Student: The target is a bacterial DUF385 domain-containing protein: MVLDIKSPSSFITKVSTISRKSNELRTVKLRVVYKDGFFYLTRRNKDSSWYKNLLKNQYAEIEINNNLLKGEASEMLDEKEKLEISKIKFADERSYEQRFGFRLGIREKIK

The starting minibinder is: MNLIKLKKPIKDMTQKEQTDFVEELVEDAEGLAGKDPSIDGEELIKEVKRRLAKFEDPLVKEKAESEIWQLKDDVQDVEEERAEKAKQ

Predicted structure:
Amino acid sequence: MVLDIKSPSSFITKVSTISRKSNELRTVKLRVVYKDGFFYLTRRNKDSSWYKNLLKNQYAEIEINNNLLKGEASEMLDEKEKLEISKIKFADERSYEQRFGFRLGIREKIK
Amino acid sequence: MNLIKLKKPIKDMTQKEQTDFVEELVEDAEGLAGKDPSIDGEELIKEVKRRLAKFEDPLVKEKAESEIWQLKDDVQDVEEERAEKAKQ
């Protein structure tokens, strides 16, 4: 799949996860990082519903340039990777902060 | 309702201090919604929106928007869990 997105970049967009409680899609807006074909979803802690949803069900959808894409999220465990993503996401001292998150690999376009 | 407050004027805060406060306020709100079943989720979200509307830095406003979307999702999650437990 070819996406017209600068690599690396960051931007706010809609991300949907499957509710661990209702099994319905739930949508939030997140600042995501794009790098070399992957989207990264990061946050300061693991306490949000979308984070917990992805821990149970790795399915996610992301809106890119009016396209809806689906894929699979893997929790980042490598601290070097987490810091690399923070350097892309932030221009200030937050670029050195540990952030939790997922790497989202795209499987196909839905529409 | 008892949410954290700014410790100094916004004009005296760095961008990082402002984004940190946005995150902390929403975390405080999420905690309150989870602990106190008497809290009206819609009114909580309105109050958080009102407090975050004071920030004018575009990057801080973007962060606030994202955090409000996440708060709405978190509040819905809590309210659904309570409704499901009431059926048991």

Tutor: All structures and binding effects here are computed predictions, with none tested by experiment.

Student: Binder E67, on helix 3, forms a salt bridge with target R43. Would you estimate that E67N improves, impairs or maintains binding?

Tutor: It likely impairs binding severely, and the variant has no reliable pose. Asparagine is shorter and uncharged, so it probably cannot replace glutamate's pairing with arginine.

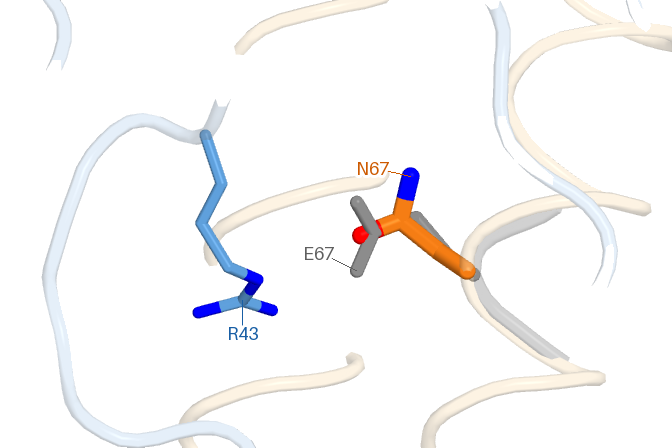
E67N laid onto the earlier pose near target R43, with the old side chain gray, the new one orange and target residues blue. In every panel, a dashed line is a polar contact in that particular model; the text follows the consensus of the predictions, so the two can differ.

Student: D28 and G34, on helix 1, have no stable target contacts. Does D28S with G34R improve binding, or is it a liability?

Tutor: It is predicted to improve binding, making this the best design so far. The contacts don't explain why: S28 makes none, and R34 sits near the similarly charged target K52. Replacing glycine may steady the helix, but neither mutation can be credited separately.

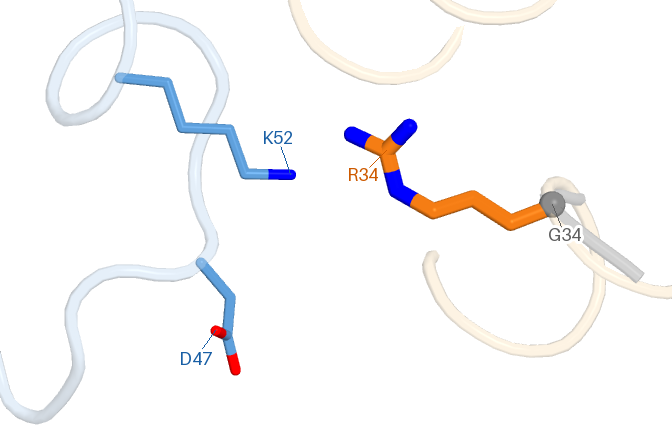
G34R with target D47 and K52.

Student: E30, on helix 1, grazes target D47 and S48. E62, on helix 3, rests against target I12 and pairs with R31. Would E30P with E62R strengthen the grip?

Tutor: No, the predicted grip is far weaker. P30 has no lasting contact, and R62 only brushes I12. Proline may disrupt the helix, and reversing the charge beside R31 may also hurt.

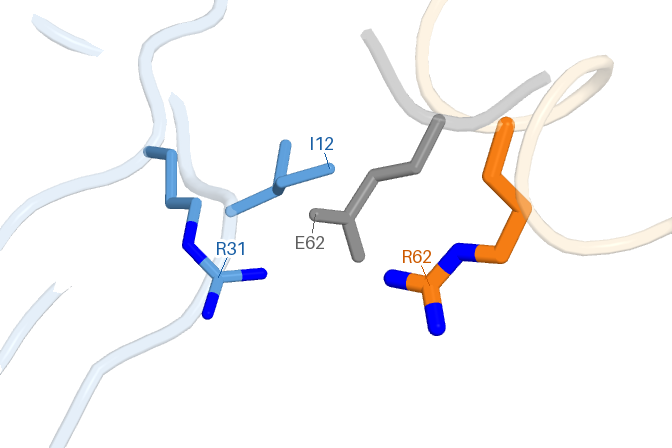
E62R with target I12 and R31.

Student: Q70, on helix 3, lies against target V28, L30 and W50 and hydrogen-bonds to R43 and W50. Is Q70L expected to enhance or reduce affinity?

Tutor: It is expected to reduce it. Leucine keeps the V28 and L30 contacts but loses those with W50 and R43. This partly nonpolar site seems to need a polar tip too.

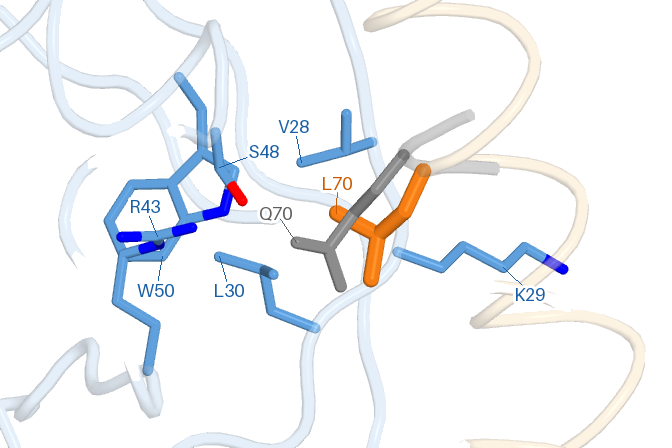
Q70L with target V28, L30, R43 and W50.

Student: T19, on helix 1, hydrogen-bonds to target R94. What is your estimate for T19E?

Tutor: It likely improves binding, and becomes the best design so far. Glutamate lies along R94 and forms a salt bridge with it, so extra reach and complementary charge probably help. Binder Q70 loses its bond to target R43, suggesting that bond is dispensable.

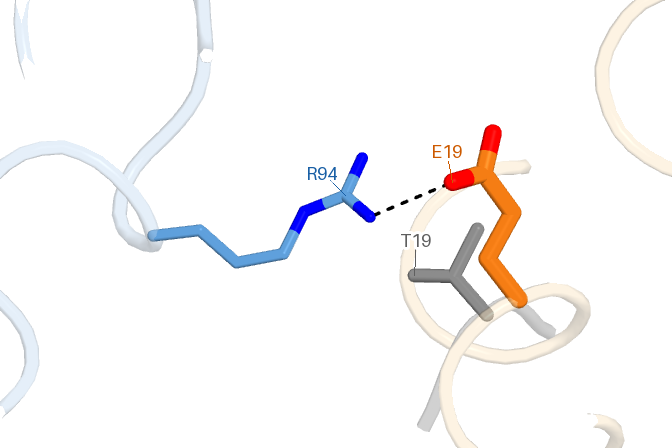
T19E with target R94.

Student: K16, on helix 1, contacts target D92, E93 and R94 and pairs with E97. S66, on helix 3, hydrogen-bonds to the backbone of target K29. Is K16G with S66A an improvement or a liability?

Tutor: Neither, as modeled, so we leave it behind. G16 just skims D92 and R94, while A66 trades the hydrogen bond for packing against target I12 and K29. New contacts elsewhere, including binder E23 pairing with target R99, may offset the losses.

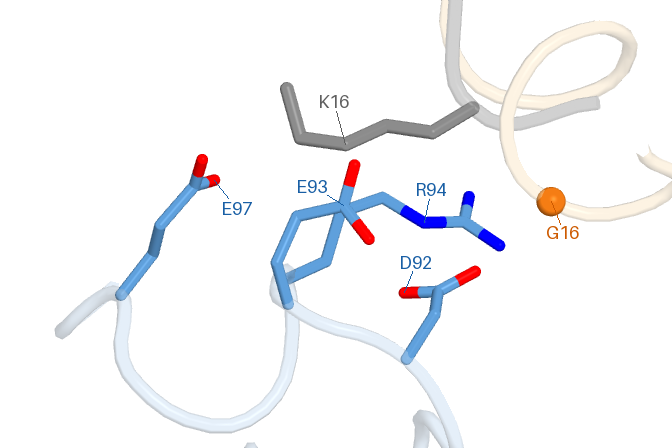
K16G with target D92, E93, R94 and E97.

Student: E81, on helix 3, forms a salt bridge with target K21. Would E81D tighten the grip?

Tutor: No, predicted binding stays roughly where it was, and E81 remains. Aspartate keeps the bridge and nestles against K21, suggesting either acid can reach.

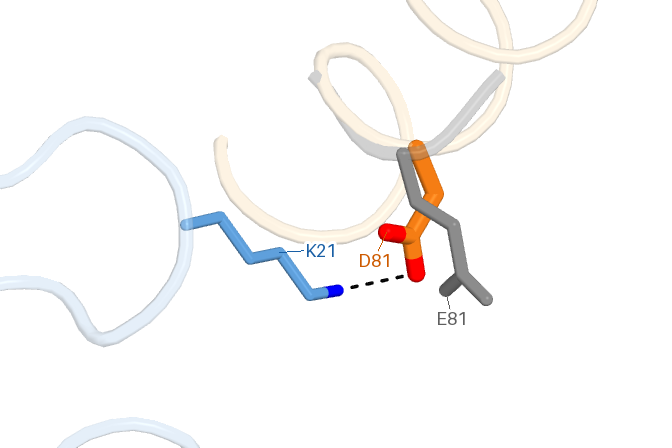
E81D with target K21.

Student: Q76, on helix 3, touches and hydrogen-bonds to target R26, and S66 bonds to the target's K29 backbone. What do you expect from S66A with Q76R?

Tutor: Reduced affinity is expected. A66 again sits against target I12 and K29, while R76 brings positive charge beside R26. Both side chains give up their hydrogen bonds, which may add up, though this variant cannot divide the blame.

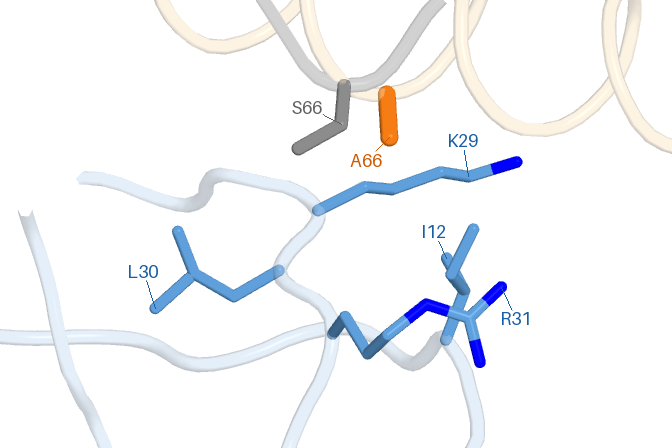
S66A with target I12, K29, L30 and R31.

Student: W69, on helix 3, covers target K14, T27, V28 and K29. How do you estimate W69T affects binding?

Tutor: It likely impairs it. Threonine makes only glancing contact with target R26, the pose shifts, and binder K16 leaves its patch around target E93. The broad tryptophan ring probably seats the binder on these strands.

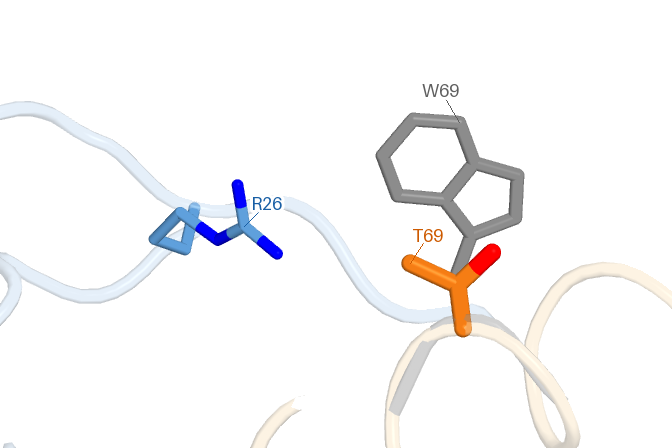
W69T near target R26, with the old binder laid onto the new pose.

Student: V78, on helix 3, makes no consistent target contact. Does V78A help or hurt?

Tutor: Neither, by prediction, and we keep valine. Alanine doesn't engage the target either, which probably explains the tolerance.

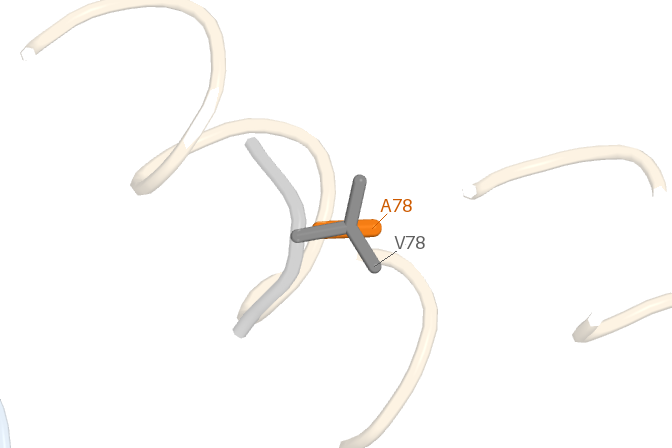
V78A, with no target residue close enough to draw.

Student: A33, on helix 1, has no stable target contact, and S66 has its bond to the target's K29 backbone. Would A33I with S66A strengthen the grip?

Tutor: No, the modeled grip weakens. I33 gains no contact, A66 meets target I12 and K29, and binder K16 and E62 lose their salt bridges. Those bridges also vanish in the neutral variant containing S66A, so the contacts leave the cause unclear.

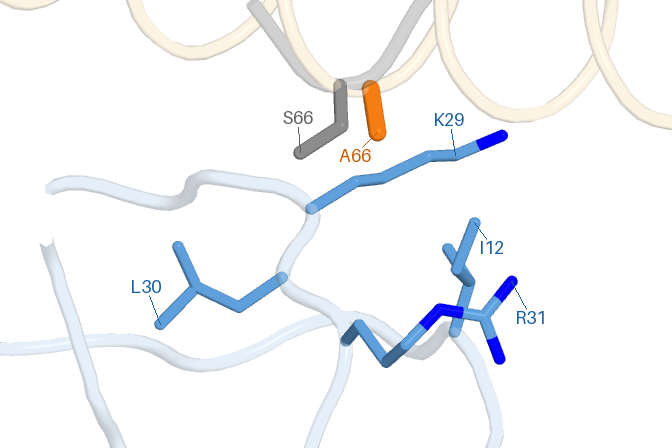
S66A with target I12, K29, L30 and R31.

Student: S38 sits in a binder loop without any lasting target contact. Is S38T expected to enhance or reduce affinity?

Tutor: It is expected to do neither, so serine stays. Threonine is chemically similar and likewise stays clear of the target.

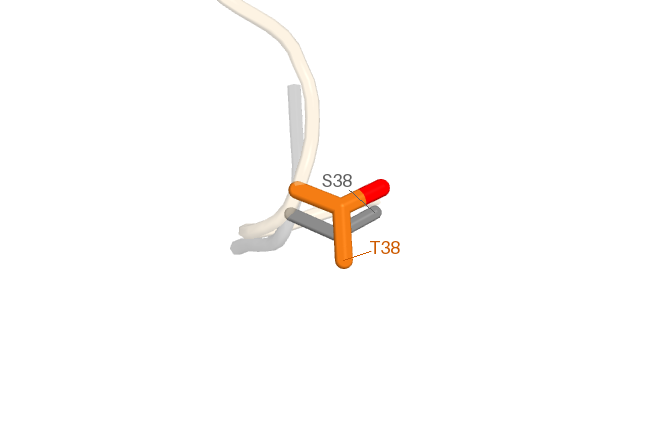
S38T, with no target residue near enough to show.

Student: K16 contacts target D92, E93, R94 and E97, and W69 spans target K14 and T27 through K29. What is your estimate for K16G with W69T?

Tutor: It likely impairs binding. G16 only brushes target R31, and T69 grazes R26. The pose shifts, breaking the salt bridges from binder E19 to target R94 and binder E23 to target R44. W69T alone also shifts the pose and does worse, so losing the ring is probably sufficient.

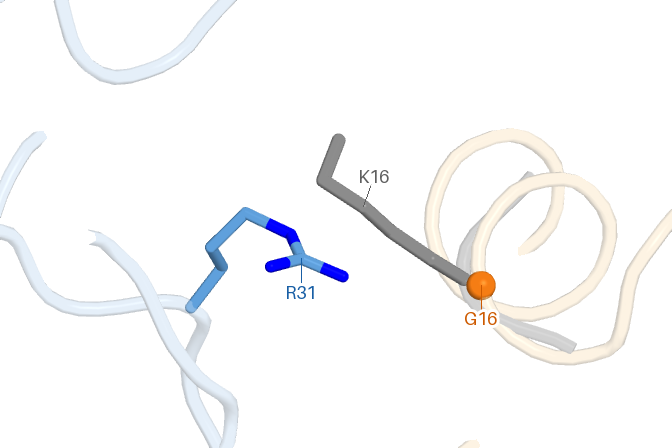
K16G near target R31, with the old binder laid onto the new pose.

Student: Q76 touches and hydrogen-bonds to target R26. Is Q76R on its own an improvement or a liability?

Tutor: It is predicted to be neutral, and isn't carried forward. R76 lies against the positive R26, and binder D73 loses its contacts with that residue, but a new salt bridge from R76 to target E24 may compensate. The earlier decline therefore seems to involve S66A, perhaps only in combination.

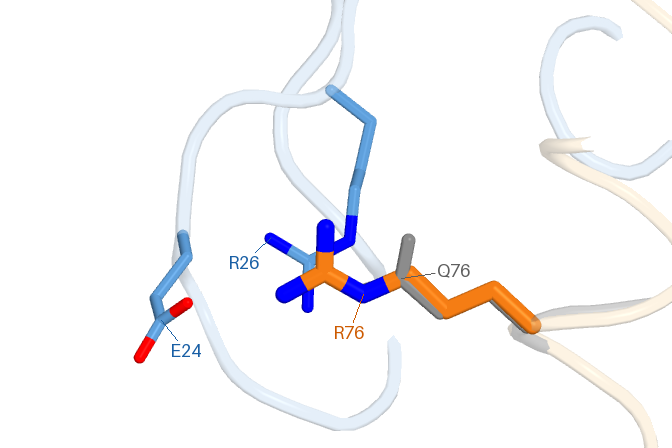
Q76R with target E24 and R26.

Student: On helix 3, E65 pairs with target K29. D73 contacts target V28, bonds to S49, and holds R26 through a salt bridge and a backbone hydrogen bond. Would E65D with D73L strengthen the grip?

Tutor: No, it is predicted to weaken it greatly. D65 keeps the bridge but no longer lies against K29. L73 touches R26, V28 and S49 without any polar bonds. I suspect leucine is poorly suited to this polar spot, but neither mutation is isolated.

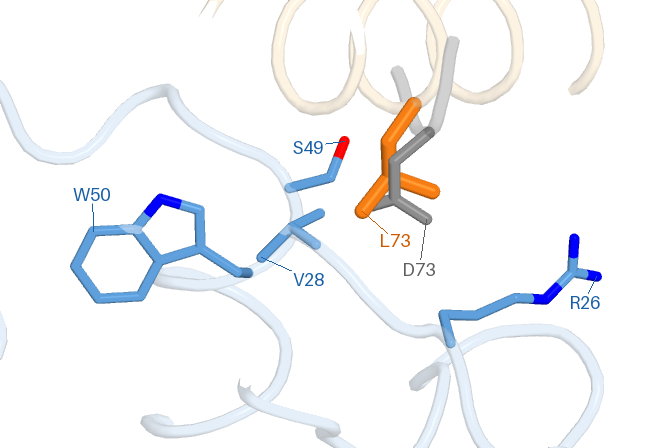
D73L with target R26, V28, S49 and W50.

Student: E27, on helix 1, pairs with target R44 and bonds to N45. Q70 contacts target V28 and L30 and bonds to W50. Is E27L with Q70P expected to enhance or reduce affinity?

Tutor: It is expected to reduce it. L27 merely rests against R44, while P70 touches target V28 and R43 and loses L30 and W50. Lost polar bonds and a proline within helix 3 could both contribute.

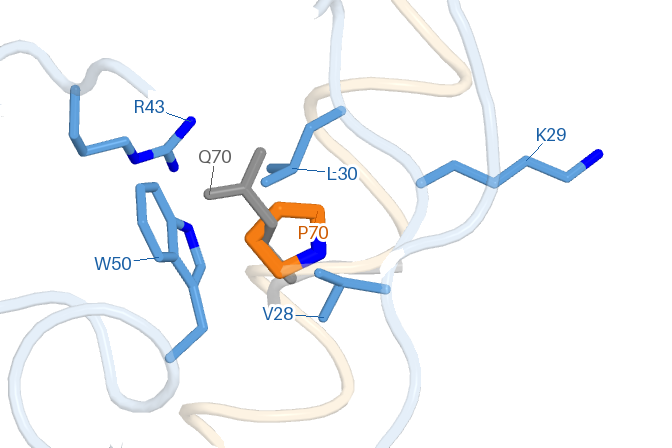
Q70P with target V28, L30, R43 and W50.

Student: Which design is best overall?

Tutor: The one carrying D28S, G34R and T19E, which has a confidently modeled interface and is predicted to bind far better than the start: MNLIKLKKPIKDMTQKEQEDFVEELVESAEGLARKDPSIDGEELIKEVKRRLAKFEDPLVKEKAESEIWQLKDDVQDVEEERAEKAKQ

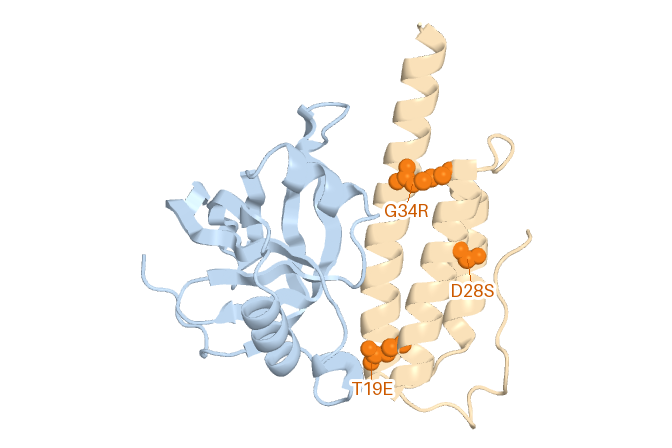
The final complex, with the target pale blue, the binder pale orange and side chains that differ from the start as orange spheres.

Student: What does this target want from a binder?

Tutor: The predictions favor acidic side chains around a well-packed center. That center needs a broad ring at binder 69, over target K14 and T27 through K29, and a side chain like glutamine at 70, which both packs and bonds to target W50.

On helix 1, E19 meets target R94, while E23, E24 and E27 meet target R44. On helix 3, E62 pairs with target R31, E65 with K29, D73 and E80 with R26, and D77 and E81 with K21. Of these, E19 has the most direct support. Glutamate is also favored over asparagine at 67, although its bridge to target R43 is absent from the final model.

Binder positions 38, 76, 78 and 81 tolerate the single changes tried. The predictions argue against shrinking W69 or putting leucine at 70. Less certainly, since these come in pairs, they discourage helix prolines, replacing interface acids with leucine or arginine, and giving up serine at 66.